# Nanobody variants against a conserved Pyrobaculum protein

The target is a Pyrobaculum protein annotated as conserved within P. aerophilum, and the sequence used here may be one domain of it. Its binding site spans strands, a helix and nearby loops, with both hydrophobic side chains and arginines.

Target sequence: MRKYVILLGIGGVGKTTLVYRLAGIVNPPAPTKRPGIYRVFAKGEWYYILDVPGQYVNDIVDTVSRIIHIFFDRALLVYDLTRADTLYALYEIAEKLCLYHKCLSAAEIWVVGNKRDLAARLGVEHKPDLSKLNAQRYVKISAIYDPLERLMELLP

Starting nanobody: DVQLVESGGGLVQPGGSLRLSCAASGFTFGSYSMGWFRQAPGKEREFIGAIGSSGDNTFYAVSVKGRFTISRDNSKNTLYLQMNSLRPEDTAVYYCAADRDLFRILIGFGDYWGQGTLVTVSS

This is the structural model for those sequences.
């Protein structure tokens, strides 16, 4: 059975690294402003990942507002554990979608705190308020260093 | 030149099924992503589903997920929409569309469009 995942977060959170690890991409193409669509085989199933690009909040809101009607089993909202601005960007994305378009929805919404390795080194960690994102779960990862099996737990 | 021709529409009772076809010509079908859209009278055109050029990447609107199945046969240059558990709200003219970029289909664009086939779901 096919499973559908949307992946979003502002620039610098390590979202691209995560998607390449999951997709098995060794030599990634040059960055584009278009969403990436990736097929991943994991846990005996096929996963289709829509990776929403965007450096800034408004880039992501613009893209997500155009695809809000598409069904997703899970939304992964990625931020950098060491940078509060990347977490507050998730809150702003959710607020702007709700206020001006349609609230972000998926069958399940997870918040992903990336760069757990850096957070440990710096002793800095920003914890999300899941209710601001209508999220059911919070997971901390290192997209660079966690084993693939752990990263695959992000897929429904 | 380029043509997309939908067929298979008709009158069907609620709970019934239909299979729509979209025959393509005038371009390299296997290089294009495809989509199905519908438009009910007095309403805006609505995205139904999309499929990548290889047939592996599929996406569905929330309104049809689990009831409709998009597929393609590149050897026959044909796109399909299997419609099950039909409801009166599914009554619309159904259009196929083609674009080299799957994401453009997802946001409602297409380089090429068919003229549509009418589906009526009524008791």
């Amino acid at each position: 059975m096919r499973k559908y995942v949307i992946l979003l977060g502002i620039g610098g959170v390590g979202k691209t690294t995560l998607v390449y690890r999951l997709a098995g991409i060794v030599n990634p193409p040059a960055p584009t402003k278009r969403p990436g669509i990736y097929r991943v085989f994991a846990k005996g199933e096929w996963y289709y990942i829509l990776d929403v690009p965007g450096q800034y909040v408004n880039d992501i809101v613009d893209t997500v507002s155009r695809i809000i009607h598409i069904f997703f089993d899970r939304a992964l909202l990625v931020y950098d554990l060491t940078r509060a601005d990347t977490l507050y960007a998730l809150y702003e994305i959710a607020e702007k979608l709700c206020l001006y378009h349609k609230c972000l929805s998926a069958a399940e919404i997870w918040v992903v705190g990336n760069k757990r390795d850096l957070a440990a080194r710096l002793g800095v960690e920003h914890k999300p308020d899941l209710s601001k994102l209508n999220a059911q779960r919070y997971v901390k990862i290192s997209a660079i260093y966690d084993p693939l099996e752990r990263l695959m737990e992000l897929l429904p | 030149d380029v043509q997309l021709v939908e067929s298979g529409g008709g009158l069907v009772q609620p709970g019934g099924s239909l299979r729509l076809s979209c025959a393509a010509s005038g371009f390299t079908f296997g290089s294009y992503s495809m989509g199905w859209f519908r438009q009910a009278p007095g309403k805006e055109r609505e995205f139904i589903g999309a499929i990548g050029s290889s047939g592996d990447n599929t996406f569905y609107a929330v309104s049809v997920k689990g009831r409709f199945t998009i597929s393609r046969d590149n050897s026959k240059n044909t796109l399909y929409l299997q419609m099950n558990s039909l409801r009166p709200e599914d009554t619309a003219v159904y259009y196929c569309a083609a674009d080299r970029d799957l994401f453009r289909i997802l946001i409602g664009f297409g380089d090429y469009w068919g003229q549509g086939t009418l589906v009526t779901v009524s008791s």

All structures and binding effects here are predictions, not measurements, and may be mistaken. Numbering runs sequentially along each chain and follows no antibody scheme. Residues belong to the binder unless marked as the target's.

In the starting model, CDR2 lies against the strands bearing target Y4, I37, R39 and Y48. CDR3 reaches from target R34 and P35 to the helix bearing target T63, R66 and I67, while the framework meets the target loop from H69 to F71. Each trial applies one or more swaps to the working design, the best so far, and is compared with it.

## The CDR3 and CDR2 contacts

Trial 1 makes the swap D101Y in CDR3, where the aspartate forms a salt bridge with target R34. The predicted effect is strongly negative, and the variant cannot be placed reliably on the target. Tyrosine removes a charge and adds a bulky ring with a hydroxyl, but the contacts do not show which change matters.

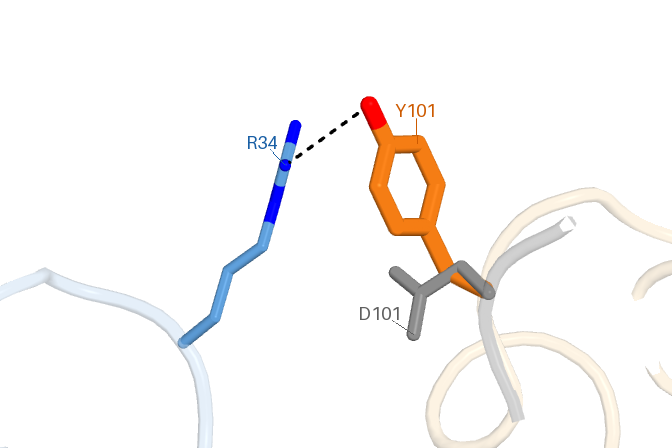
D101Y beside target R34, with the old side chain in gray, the new one in orange and the target in blue. Each close-up shows one of several predicted models, with close polar atoms joined by dashes; a bond that most other predictions lack is treated as absent in the text.

Trial 2 combines N57S, D101E, L102S and F103I. N57 rests against target Y48, D101 pairs with target R34, L102 touches target I37, and F103 meets target P35, T63 and I67. This variant is expected to be a much weaker binder and has no dependable binding geometry. Shrinking neighbouring hydrophobic residues in CDR3 may contribute, although no swap is isolated.

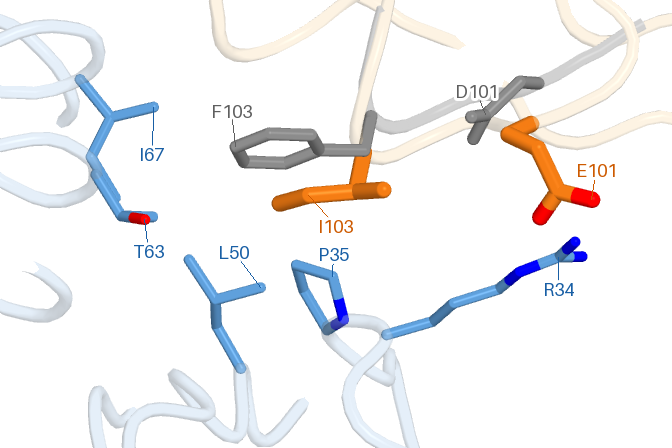
F103I and D101E with target R34, P35, L50, T63 and I67.

Trial 3 brings together G55Q, D56W, D101W and L106V. G55 grazes target R2, the aspartates pair with target R39 and R34 respectively, and L106 lies against target I70. The modelled interface deteriorates sharply, leaving the placement uncertain. Large tryptophans may be hard to accommodate where small charged residues sat.

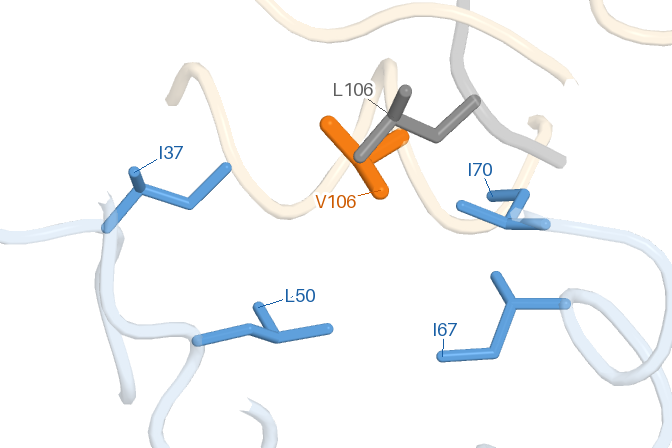
L106V near target I37, L50, I67 and I70.

In trial 4 the swaps are F29I in CDR1, N57S in CDR2, and R104P and G108D in CDR3. Of the old residues, only N57 has a consistent partner, target Y48. The set is predicted to be very damaging and yields no reliable complex. Adding a proline and removing a glycine could distort CDR3, even at positions that do not hold the target.

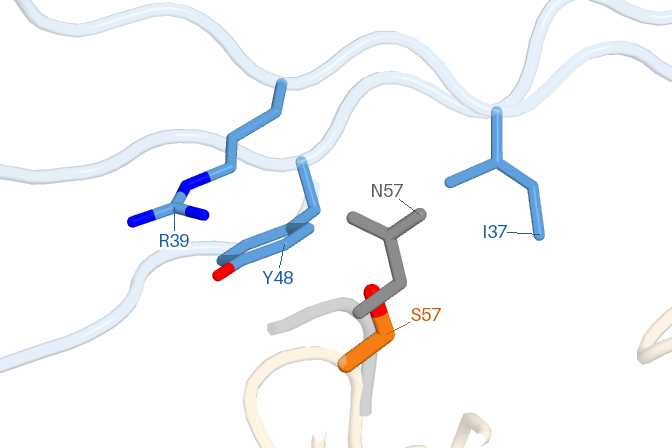
N57S with target I37, R39 and Y48.

Trial 5 applies D56F, N57G, T58P and L106R. D56 pairs with target R39, N57 touches target Y48, T58 hydrogen-bonds to target R2 and Y4, and L106 contacts target I70. The variant is predicted to bind far worse, and its contacts cannot be assigned. Proline may disrupt the backbone hydrogen bond to target Y4, while arginine brings charge to a hydrophobic surface.

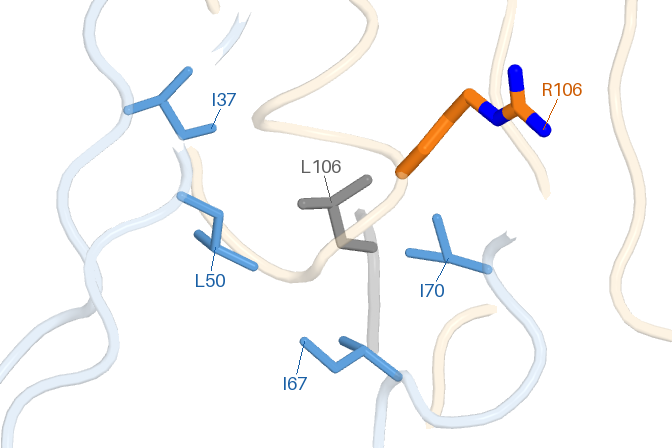
L106R alongside target I37, L50, I67 and I70.

Trial 6 introduces D56G, N57S, F103V and I107T. The old CDR2 residues contact target R39 and Y48, F103 meets target P35, T63 and I67, and I107 leans on target R66. The combination is predicted to be tolerated, with no clear gain, so the start remains the working design.

G56 loses the salt bridge but makes backbone hydrogen bonds to target R2 and Y48, and S57 still touches target Y48. V103 meets target P35 and I37, T107 reaches target R66 and I67, and K65 leaves target Y4. The gains and losses may roughly cancel.

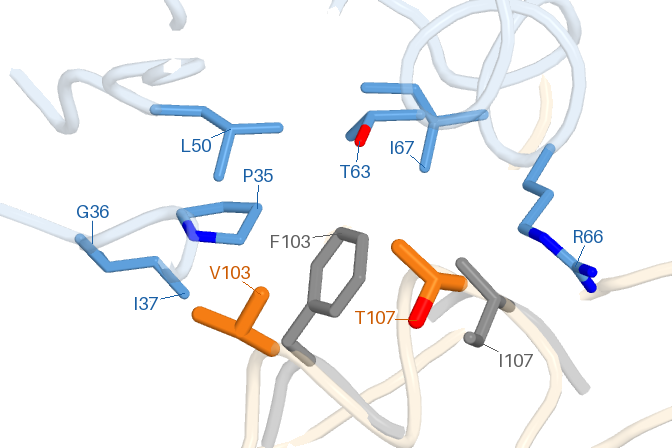
F103V and I107T among target P35, I37, L50, T63, R66 and I67.

## The target's strands and neighbouring helix

Trial 7 changes a single CDR2 residue with N57I, replacing the asparagine that rests on target Y48. The modelled interface improves, and this variant becomes the working design. I57 keeps that contact and also reaches target I37 and R39. A branched hydrocarbon probably suits this patch, which offers an aromatic ring, an aliphatic side chain and the nonpolar stem of an arginine.

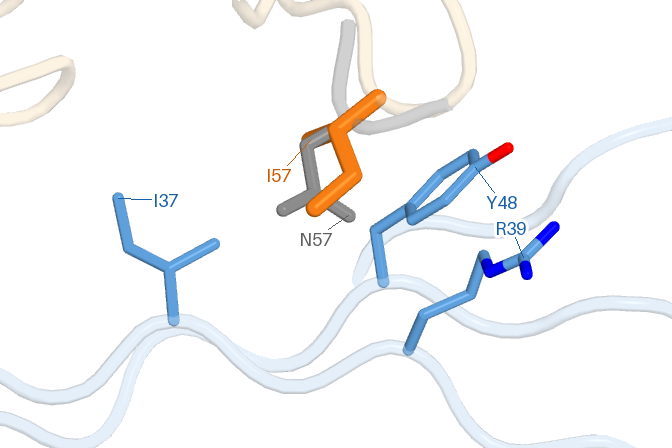
N57I with target I37, R39 and Y48.

Trial 8 makes the swap F103I, at a ring that now touches target P35, L50 and T63. The variant is predicted to bind worse. I103 contacts target P35 and I37 but no longer reaches target L50 or T63. Losing that reach with little in return may explain the cost, though valine was tolerated here alongside other swaps.

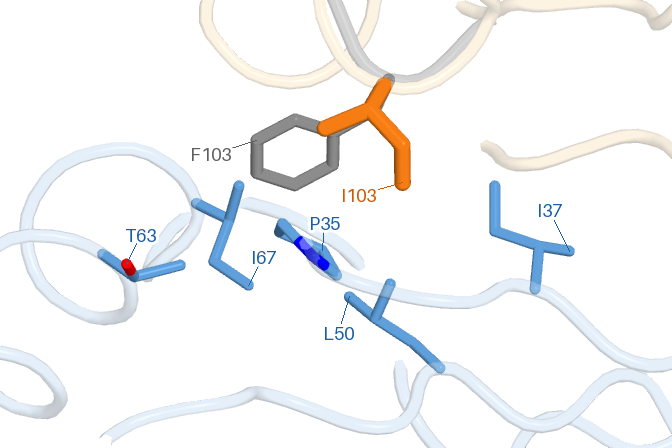
F103I among target P35, I37, L50, T63 and I67.

Trial 9 joins F103I with G55E, L102G and G110P. F103 meets target P35, L50 and T63, L102 covers target I37, and neither glycine has a lasting contact. The predicted effect is strongly negative, with no trustworthy placement. Beyond the cost of F103I, removing the leucine side chain and constraining the backbone with proline could unsettle CDR3.

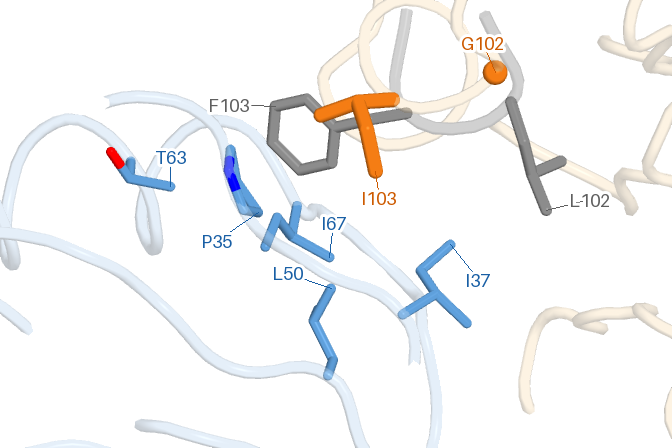
F103I and L102G near target P35, I37, L50, T63 and I67.

Trial 10 consists of I57Y, F59N, L106I and I107L. I57 touches target I37, R39 and Y48, and F59 sits among target Y4, I37 and I70. L106 and I107 meet target I70 and R66 respectively. A much weaker binder is expected, and its orientation is unresolved. Putting a small polar amide in the hydrophobic seat of F59 is one plausible cause.

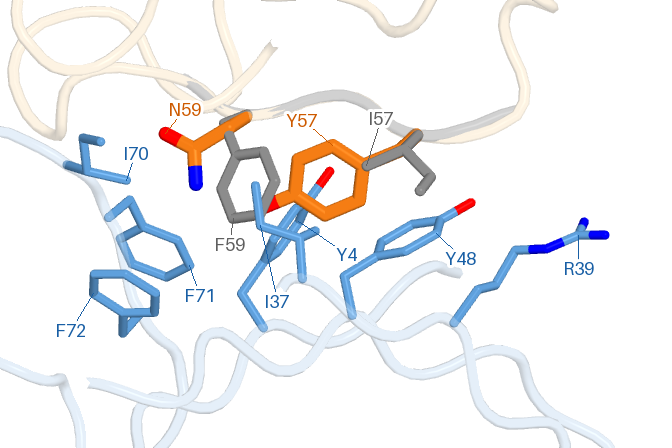
F59N and I57Y, laid onto the earlier design's pose, with target Y4, I37, R39, Y48 and I70.

## Around target R39 and R66

Trial 11 applies G55E, D56L, L106V and I107N. G55 has no regular partner, D56 pairs with target R39, L106 touches target I70, and I107 touches target R66. Together the swaps are predicted to be highly damaging, and no clear binding mode emerges. Reduced hydrophobic contact from CDR3 may compound the loss of the aspartate's charge.

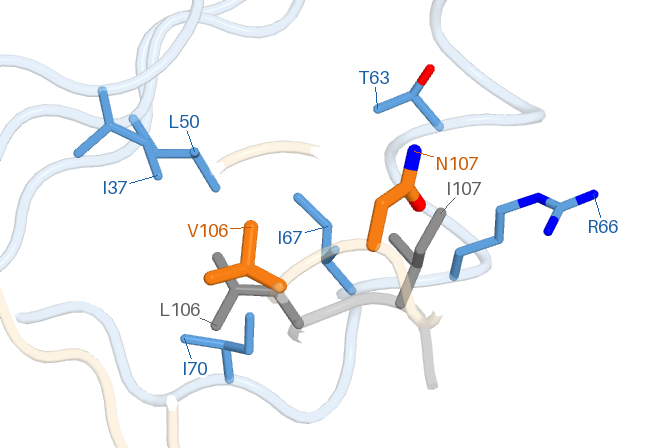
L106V and I107N with target I37, L50, T63, R66, I67 and I70.

Trial 12 combines G52D, D56E, I107L and F109D. G52 has no consistent target contact, while D56 pairs with target R39 and makes a backbone hydrogen bond to target Y48. I107 rests on target R66, which F109 only brushes. The predicted effect is positive, and all four swaps join N57I in the working design.

E56 and L107 preserve their predecessors' contacts, D52 still has no regular partner, and D109 forms a new salt bridge with target R66. That charge pairing is a likely contributor, but its effect cannot be separated from the other swaps.

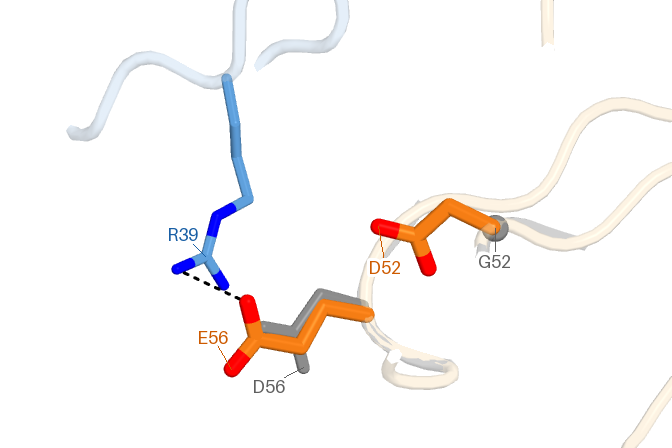
D56E and G52D shown with target R39.

## The hydrophobic face around target I37 and I70

Trial 13 makes the swaps E56D, F59L, D101F and F103G. E56 and D101 pair with target R39 and R34. F59 touches target Y4, I37 and I70, and F103 touches target P35, L50 and T63. The modelled interface deteriorates greatly.

D56 keeps its salt bridge, but F101 merely rests against target R34, L59 loses target I37, and G103 hardly reaches the surface. I57 also leaves target R39, and K65 leaves target Y4. New contacts from L106 to target I37 and from L107 to target P35 apparently cannot offset the thinner packing.

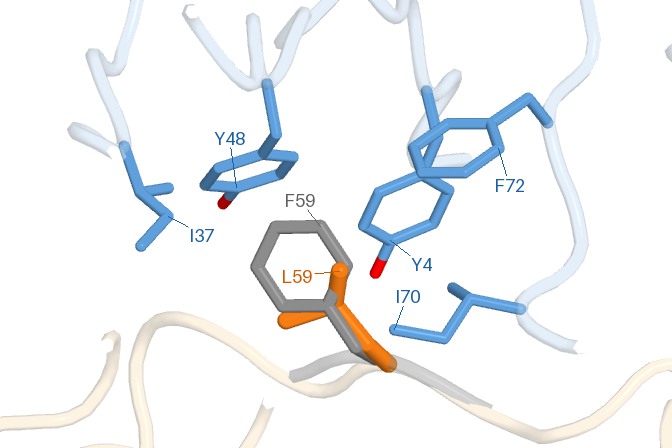
F59L among target Y4, I37, Y48, I70 and F72.

Trial 14 introduces T58A, D101L, F103R and L106F. T58 hydrogen-bonds to target Y4, D101 pairs with target R34, F103 meets target P35, L50 and T63, and L106 touches target I70. The variant is predicted to bind much worse and cannot be positioned with confidence. An arginine near target R34, crowding at 106 and the missing threonine hydroxyl could all contribute.

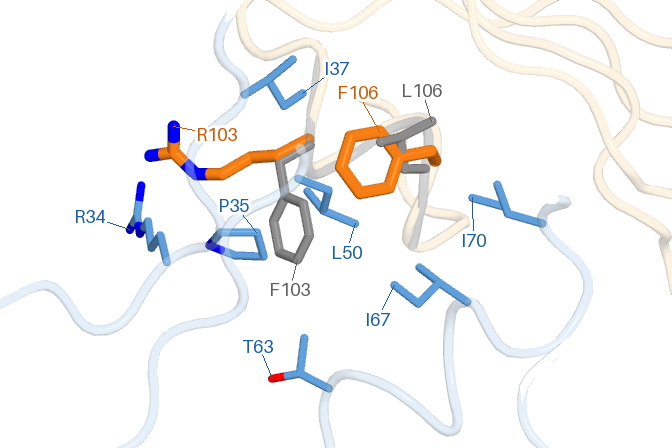
L106F and F103R with target R34, P35, I37, L50, T63, I67 and I70.

In trial 15 the swaps are E56G, R100K, F103I and L107T. E56 pairs with target R39, R100 has no lasting contact, F103 meets target P35, L50 and T63, and L107 lies along target R66. The predicted effect is large and negative.

G56 retains only the backbone hydrogen bond to target Y48, and I103 trades target L50 and T63 for target I37. T107 keeps target R66, and K100 gains no partner. The lost salt bridge and shorter reach may add up, but similar swaps were tolerated in trial 6, so the contacts explain this only partly.

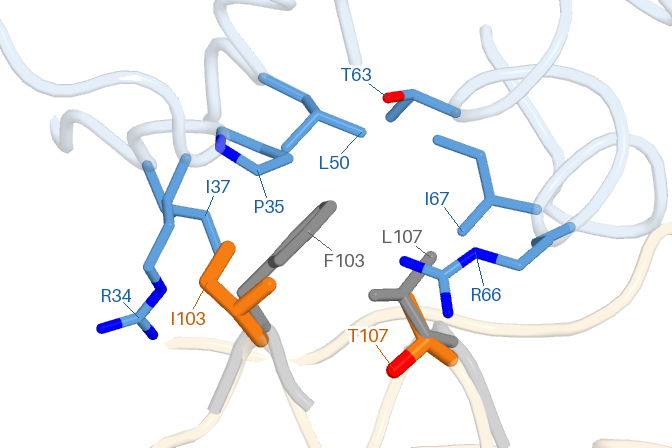
F103I and L107T near target P35, I37, L50, T63, R66 and I67.

## The target loop at R34 and P35

Trial 16 makes the single swap F103Q, replacing the ring that contacts target P35, L50 and T63. The predicted effect is neutral, and the working design keeps F103. Q103 lies against target R34, P35 and I37, and L106 gains target I37. R104 also meets target R34, bringing like charges close. The rearranged packing may compensate for the missing ring.

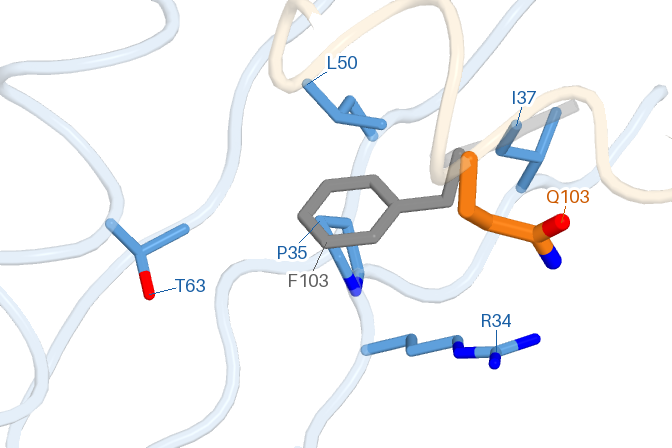
F103Q with target R34, P35, I37, L50 and T63.

Trial 17 applies D101F to the aspartate paired with target R34. The swap is predicted to be tolerated without clear benefit, so it is not carried forward. F101 only skims target R34, F103 gains that arginine while losing target T63, and L106 gains target I37. The salt bridge therefore seems dispensable in this design. The contacts do not explain the contrast with D101Y, which was made in the starting design.

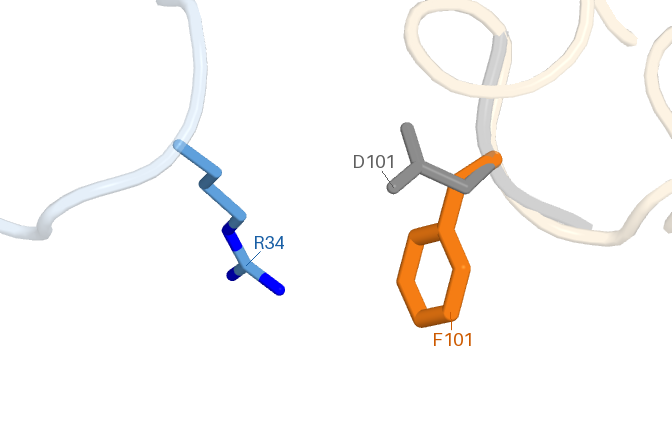
D101F beside target R34.

## The whole interface

The best design overall comes from trial 12 and carries G52D, D56E, N57I, I107L and F109D. It is expected to be a much stronger binder than the start, and its interface is modelled with confidence.

Final sequence: DVQLVESGGGLVQPGGSLRLSCAASGFTFGSYSMGWFRQAPGKEREFIGAIDSSGEITFYAVSVKGRFTISRDNSKNTLYLQMNSLRPEDTAVYYCAADRDLFRILLGDGDYWGQGTLVTVSS

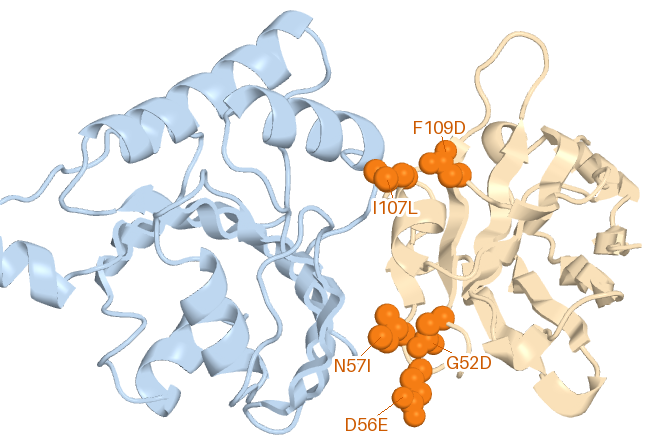
The final complex, with the target in pale blue, the binder in pale orange and side chains that differ from the start as orange spheres.

The predictions favor a hydrophobic centre, with I57, F59, L102 and L106 covering target I37, Y48 and I70. Isoleucine at 57 has the clearest support, since it is predicted to be advantageous alone. At 103, phenylalanine and glutamine fare about equally, while isoleucine fares worse. T58 hydrogen-bonds to target Y4. Framework residues F47, Y60, V62 and K65, which were never varied, hold the target's H69 to F71 loop through packing and backbone hydrogen bonds.

Around that centre, the favored design sets acidic side chains against arginines. E56 pairs with target R39, D101 with target R34, and D109 with target R66, which L107 also touches. Not every pair appears essential, as phenylalanine is tolerated at 101 and glycine at 56 in one combination.

The predictions argue against tyrosine at 101 in the starting design and against isoleucine at 103. With less certainty about the individual swaps, they also disfavor combinations that put proline into CDR2 or CDR3, shrink F59 or L102, or bring arginine to 103 or 106.